A valine near the end of a helix, flanked by leucine and phenylalanine, marked the middle of the site studied here on an HTH merR-type domain-containing protein from Acrocarpospora pleiomorpha. The starting binder was a 94-residue helical miniprotein. All structures were computational predictions, and all outcomes came from evaluating their interfaces, not from experiment.

Target sequence: MSGAAEVVGWTIEEAAALLDPPMTAEEIRALVLVFALHPTGHRRGGRGRPAPTYDQAELLRAHAAAVTIRAGHPLVPAPRIDPIS

Starting binder: SNALKKALRFLLALIQITLQAKKNGFPVADEKVEREFDKLLKEIEELAKENREFYEELKSLVEKMRKASRSKDYDKAFEYYNKIMALIEKFEAQ

The two are predicted to dock like this:
Amino acid sequence: MSGAAEVVGWTIEEAAALLDPPMTAEEIRALVLVFALHPTGHRRGGRGRPAPTYDQAELLRAHAAAVTIRAGHPLVPAPRIDPIS
Amino acid sequence: SNALKKALRFLLALIQITLQAKKNGFPVADEKVEREFDKLLKEIEELAKENREFYEELKSLVEKMRKASRSKDYDKAFEYYNKIMALIEKFEAQ
């Protein structure tokens, strides 16, 4: 067991299932493209074809940026603020 | 279950995220995104070949959106994005 800082990788499908607020796999695929995330490895299954994995921290940052940007988009309602006085 | 529906969803996601990132000053992988639009439009052309008029209208709007985005006219680019969304929603409702 070498190196304690092993990078945690997610496939696009895993990210779509795990991120909150949720995004579709198509949306995650677009994030990866737009922000130029590079695969850090592949998910090697006994039966499935290998799928590229991406660094979890980079995916989380890209997701957070997209959520924040979408909340500010003029065609998406701004976060509601209850009218108080 | 429908490859065309998935391609159209990816197209919408790619447009929205690209425009939002550009408008907000985030670095965008412009070359990769432009190549992906070209690839995706070719894929959609094939998948939608029985709906040629839909494809031609979609391509026209996407190209107008891309031109506005390259000119940094994001208000106009988002107007085209909204038209693209409406076109796809109308097509999928058939």

That valine, target V34, was surrounded by binder I17, V28 and V33, and its backbone was hydrogen-bonded to that of binder A29. The binder's first helix ran from target E26 and E27, past A30 and L31, to I69, R70 and H73. In the following loop, binder F26 rested against target F35, A65 and I69. Every swap below was made in the binder, starting from the incumbent, the best design up to that point.

Round 1 introduced K23H/F26W. K23, in the first helix, had no lasting contact, while F26 lay on target F35, A65 and I69. The pair was predicted to be harmless but no improvement, and was not kept. H23 reached target H73, and W26 held A65 and I69 but left F35, so gains and losses may have balanced.

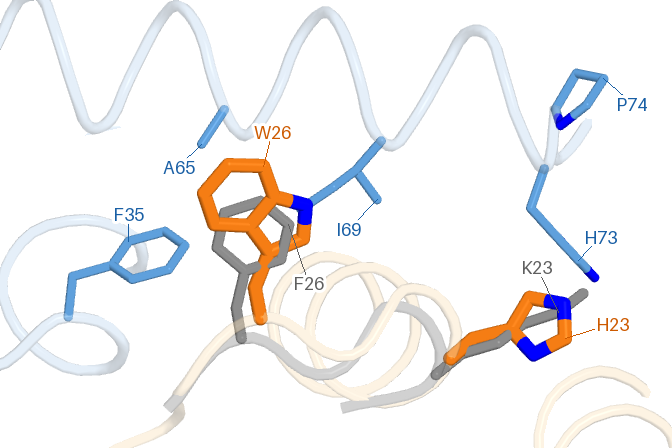
F26W and K23H near target F35, A65, I69 and H73, with old side chains gray, new ones orange and target residues blue. Here and below, any dashes link polar atoms that lie close in one sampled model; the text counts only contacts that most of the models share.

In round 2, L14W/P27V/K32R/F78I altered L14, which sat on target A30, and F78, which met target H73 from the fourth helix. P27 only grazed target V34 and F35, as K32 did L33 and H38. The result was a far poorer predicted binder, with no reliable placement on the target. Tryptophan may have been too bulky opposite A30, though the other swaps could have contributed.

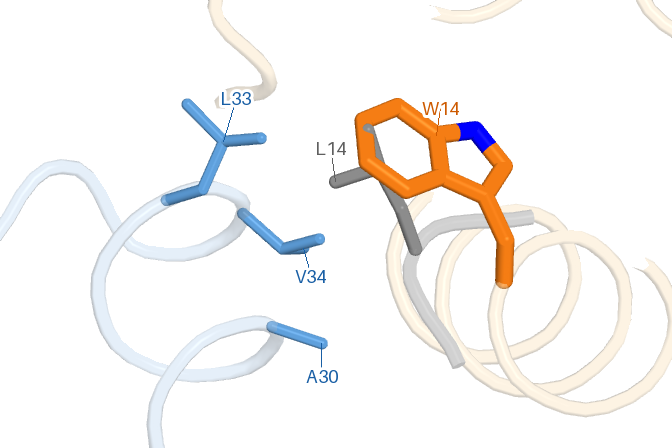
L14W beside target A30, L33 and V34.

Round 3 tested V33G alone, at a second-helix residue that leaned on target V34. It was computed to be unfavorable, and the binding geometry became uncertain. Glycine offers no side chain to cover V34 and tends to loosen helices, either of which could explain this.

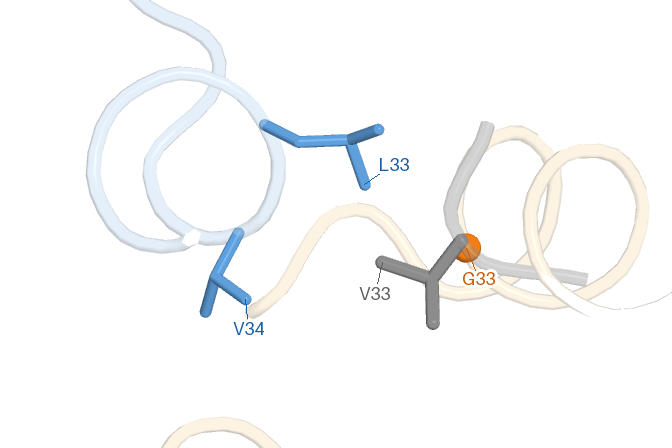
V33G next to target L33 and V34.

T18N/M85R followed in round 4. T18, in the first helix, brushed target V34, and M85, in the fourth, made no persistent contact. This design was a better predicted binder and became the incumbent. N18 still only brushed V34, R85 stayed out of the interface, and binder Q20 and F78 lost touch with target H73. The contacts did not account for the gain.

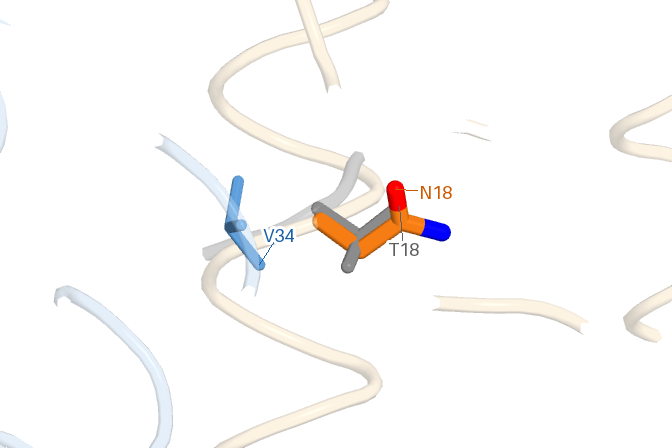
T18N near target V34.

Round 5 combined F10W/F78A. F10, in the first helix, covered target E26, R29 and A30, whereas F78 by then had no regular partner. The swaps were predicted to be harmful. W10 traded target E26 for L33, and A78 skimmed L75. Binder R9, L14 and I17 lost their contacts with target E26, A30 and E27, respectively, suggesting that the larger ring may have unseated the helix.

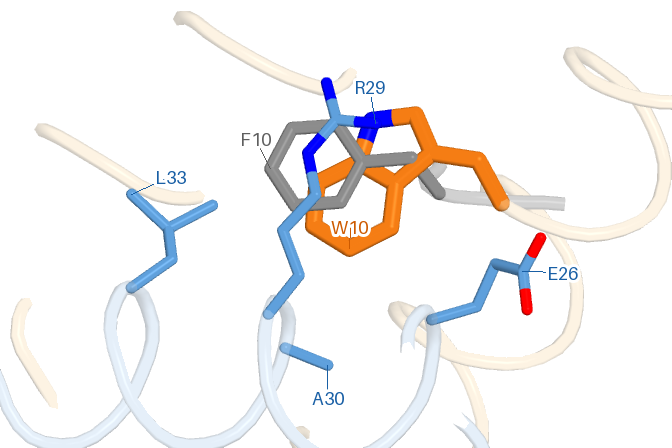
F10W among target E26, R29, A30 and L33.

Round 6 brought A13V/P27Y/V33L/E36P. A13 faced target E27, P27 lay at the fringe of V34 and F35, V33 touched V34, and E36 rested on L33. The set was computed to be unfavorable. The new side chains largely kept these partners, but the backbone hydrogen bond from binder A29 to target V34 disappeared. Proline in the second helix may have distorted the nearby backbone, though it was not tested alone.

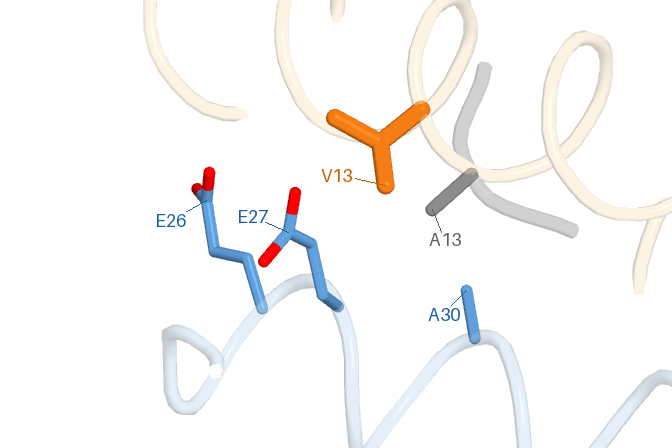
A13V facing target E26, E27 and A30.

R9Q/A21G, in round 7, replaced first-helix residues that contacted target E26 and F35, respectively. Predicted binding fell sharply, and no dependable complex emerged. Losing a positive charge near E26, or the methyl group against F35, could have been responsible.

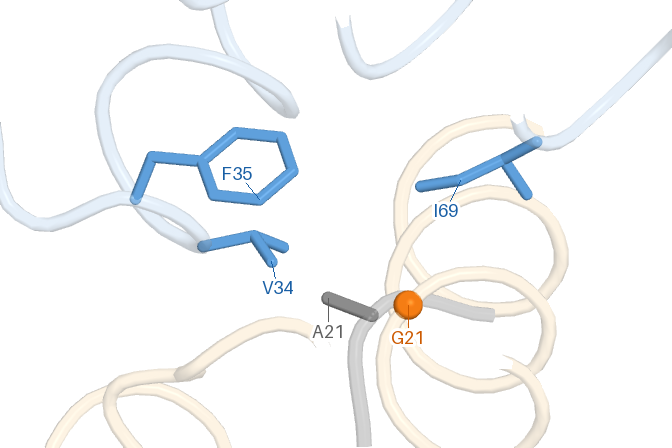
A21G near target V34, F35 and I69.

Round 8 tried A29I/E36L. Besides its backbone bond to target V34, loop residue A29 touched target A36, while E36 lay along L33. The pair was computed to be strongly unfavorable, leaving the binder without a well-defined position. A branched side chain may have fitted badly where the backbones met, and leucine also removed a negative charge near target R29.

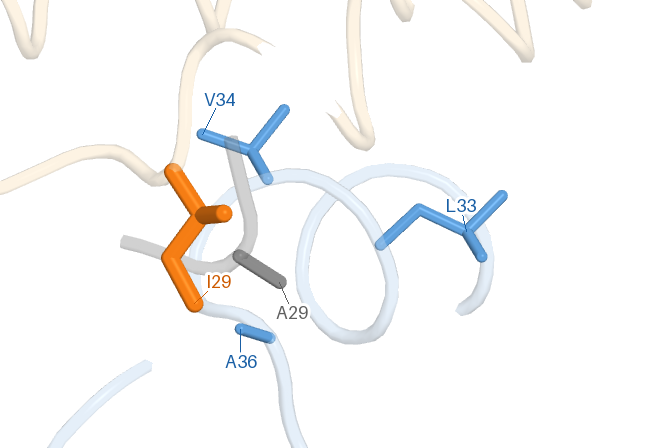
A29I alongside target L33, V34 and A36.

Round 9 made the single swap Q16E, at a first-helix glutamine that only glanced off target R70 in the incumbent. It was predicted to be helpful and was carried forward. E16 formed a salt bridge with R70, an attraction that apparently outweighed the nearby negative charge of target E27.

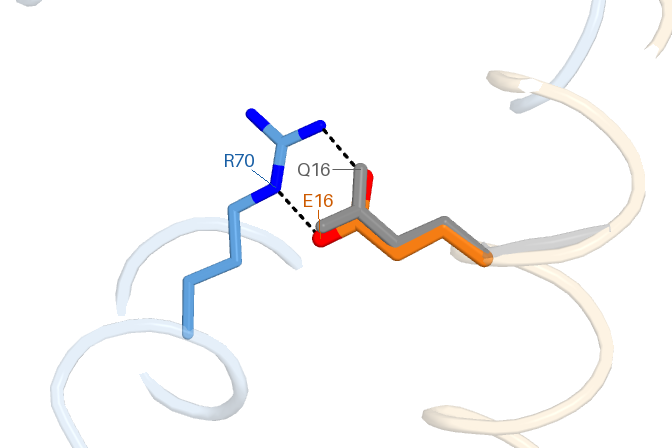
Q16E and target R70, with the old binder superposed on the new pose.

In round 10, P27Y/E79Y changed the loop proline at the edge of target V34 and F35, and a fourth-helix glutamate with no stable contact. Predicted binding was essentially unchanged, so the incumbent stayed. Neither tyrosine engaged the target appreciably. Binder A21 lost target F35 and binder A29 lost its backbone bond, so these losses were not always costly.

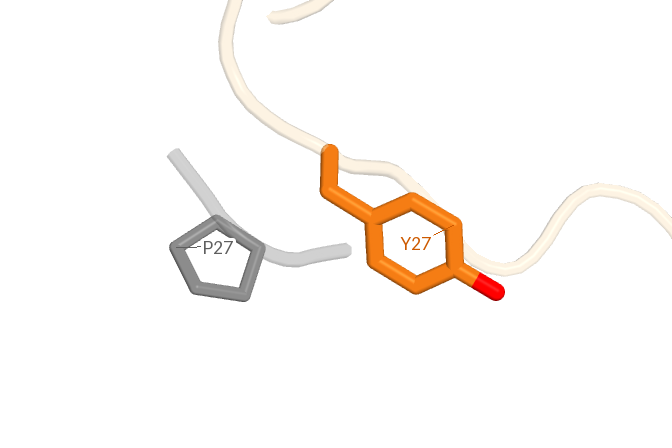
P27Y, with no target residue close enough to be drawn.

Round 11 applied R9N/F10L/A13Y/A21Q along the first helix. R9 had met target E26, F10 had covered E26, R29 and A30, and the alanines had faced E27 and F35. The outcome was a much poorer predicted binder whose docking was unresolved. Large side chains in place of closely fitting alanines may have held the helix off the target, although no swap could be singled out.

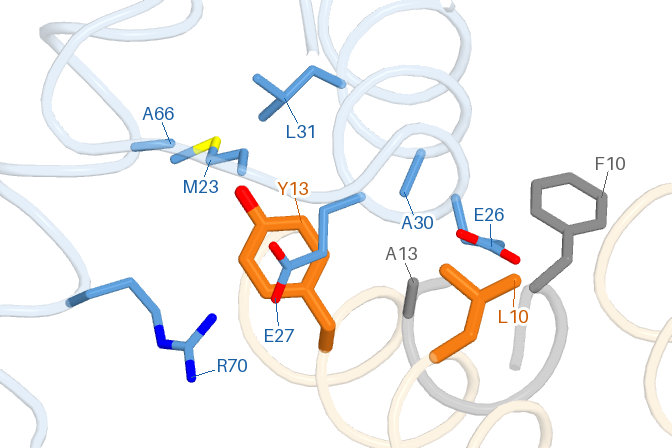
A13Y and F10L near target E26, E27, A30, L31 and R70.

Round 12 introduced E16K/Q20R/K23Y/E79N. E16 was paired with target R70 and Q20 touched I69, while K23 and E79 had no consistent partners. The combination was predicted to be very harmful. The binder shifted, with K16 bridging to target E27, R20 moving to L75 and Y23 just reaching R70 and H73. Binder E36 also lost a salt bridge to target R29. Added positive charge near R70 plausibly drove the displacement.

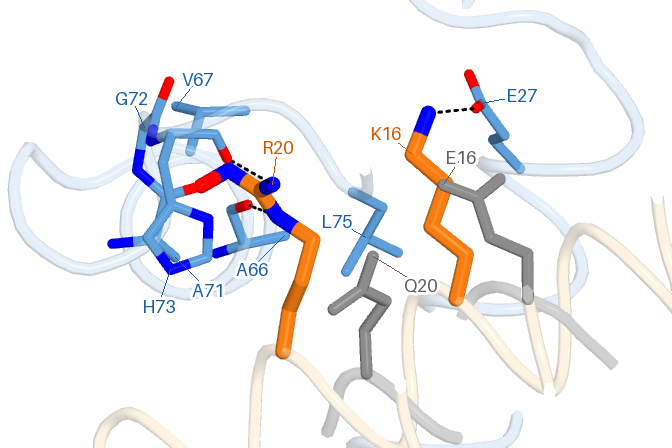
Q20R and E16K near target E27, H73 and L75.

K6P/Q20L/D30A/R52P made up round 13. K6 lightly touched target E26 and Q20 lay on I69, while D30 and R52, in the second and third helices, lacked sustained contacts. The set was computed to be favorable and became the incumbent. L20 spread across target I69, R70 and H73, whereas the other positions gained no partners. Better nonpolar coverage by leucine was the likeliest explanation, though it was not isolated.

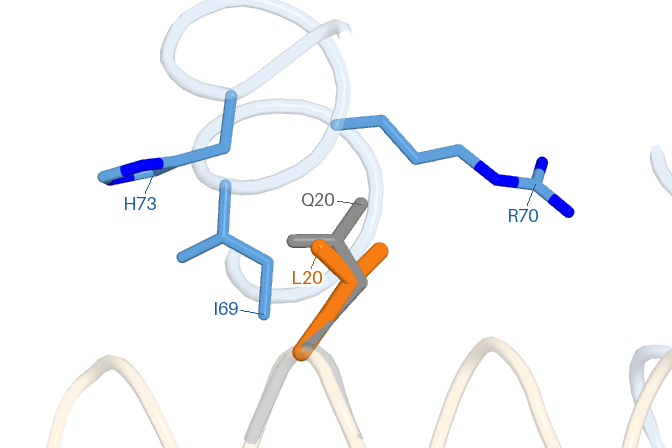
Q20L against target I69, R70 and H73, with the old binder superposed on the new pose.

Round 14 tested A29L, at the residue whose backbone bonded to target V34. This gave a poorer predicted binder. L29 reached target A36 but lost the hydrogen bond, and binder A21, V33 and F78 parted from target F35, V34 and L75, respectively. As with isoleucine earlier, extra bulk here may have pushed the loop away.

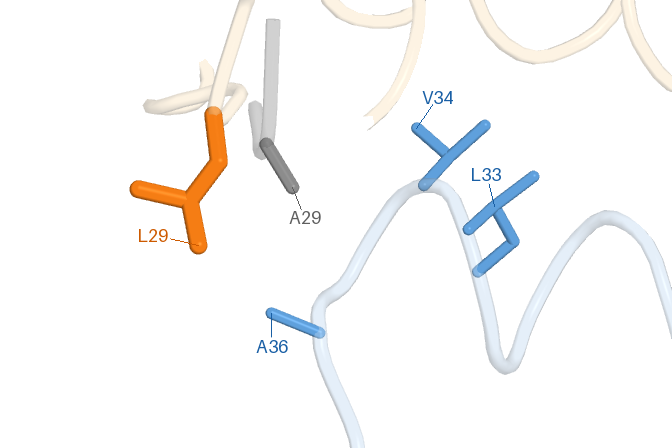
A29L beside target L33, V34 and A36.

Round 15 combined P6L/F10V/L14M/K23F. P6 was marginally in contact with target E26, F10 spanned E26, R29 and A30, L14 covered A30 and L33, and K23 now touched H73. The swaps were computed to be highly unfavorable. L6 settled on E26, and M14 and F23 kept the same partners, but V10 no longer reached A30. Binder I17 moved from target E27 toward F35, which binder F26 lost. Removing the ring at position 10 may have let the helix slip.

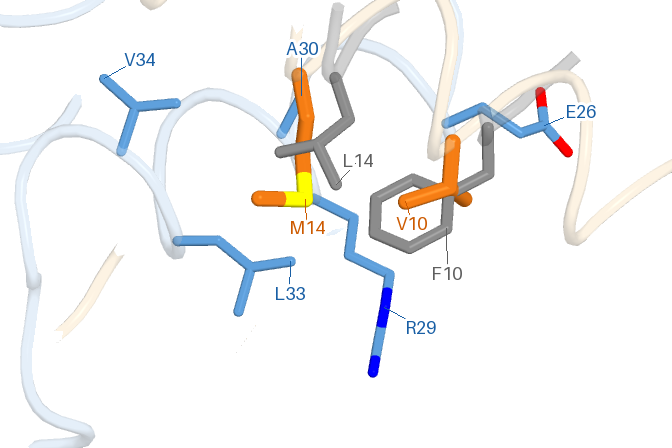
F10V and L14M over target E26, R29, A30, L33 and V34.

In round 16, F10M/L14F/E16I/N24S replaced the same F10 and L14 over target A30, the E16 paired with R70, and N24, which touched I69 and hydrogen-bonded to H73. The design was a far poorer predicted binder and could not be placed with any certainty. Removing both polar interactions while reshaping the surface opposite A30 probably combined several penalties.

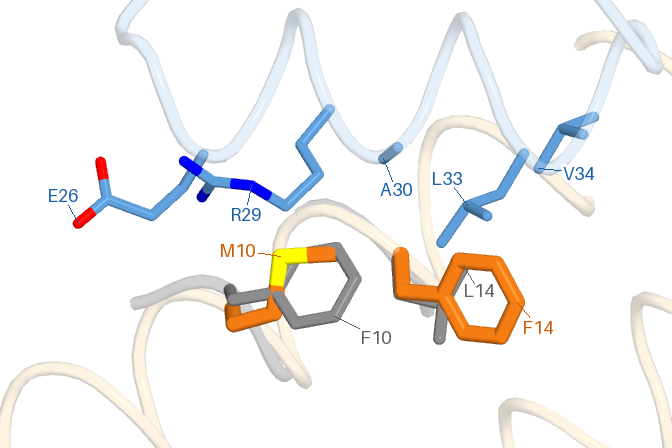
F10M and L14F near target E26, R29, A30, L33 and V34.

The best design overall came from round 13 and carried K6P/Q16E/T18N/Q20L/D30A/R52P/M85R. It was a far better predicted binder than the start, with a confidently modelled interface.

Final binder: SNALKPALRFLLALIEINLLAKKNGFPVAAEKVEREFDKLLKEIEELAKENPEFYEELKSLVEKMRKASRSKDYDKAFEYYNKIRALIEKFEAQ

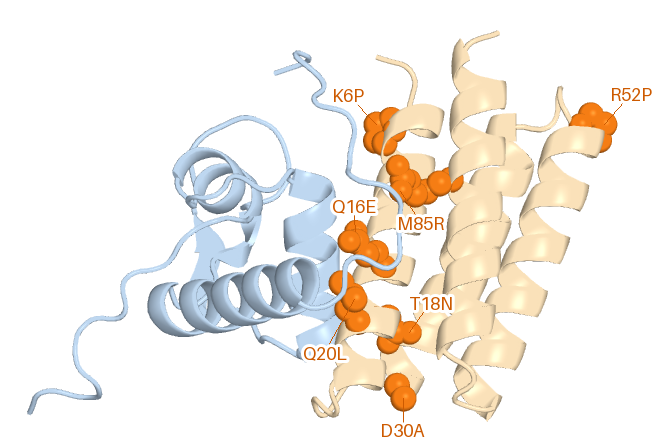
The final complex, with the target pale blue, the binder pale orange and side chains that differ from the start as orange spheres.

Taken together, the predictions favored a closely fitting nonpolar face with complementary polar groups at its edge. Binder F10, L14 and I17 covered the helix around target A30, V28 and V33 enclosed target V34, and F26 lay on target F35, A65 and I69. Toward target R70 and H73, the favored design placed an acid at binder position 16, leucine at 20 and a hydrogen-bonding asparagine at 24. Alanine remained preferred at 13, 21 and 29, the last bringing its backbone up to target V34.

Single swaps argued against glycine at binder position 33 and leucine at 29. Evidence from combined swaps was less specific, but it disfavored replacing F10 or L14, enlarging A13, losing the R9 and A21 contacts, replacing E36, and adding positive charge opposite target R70.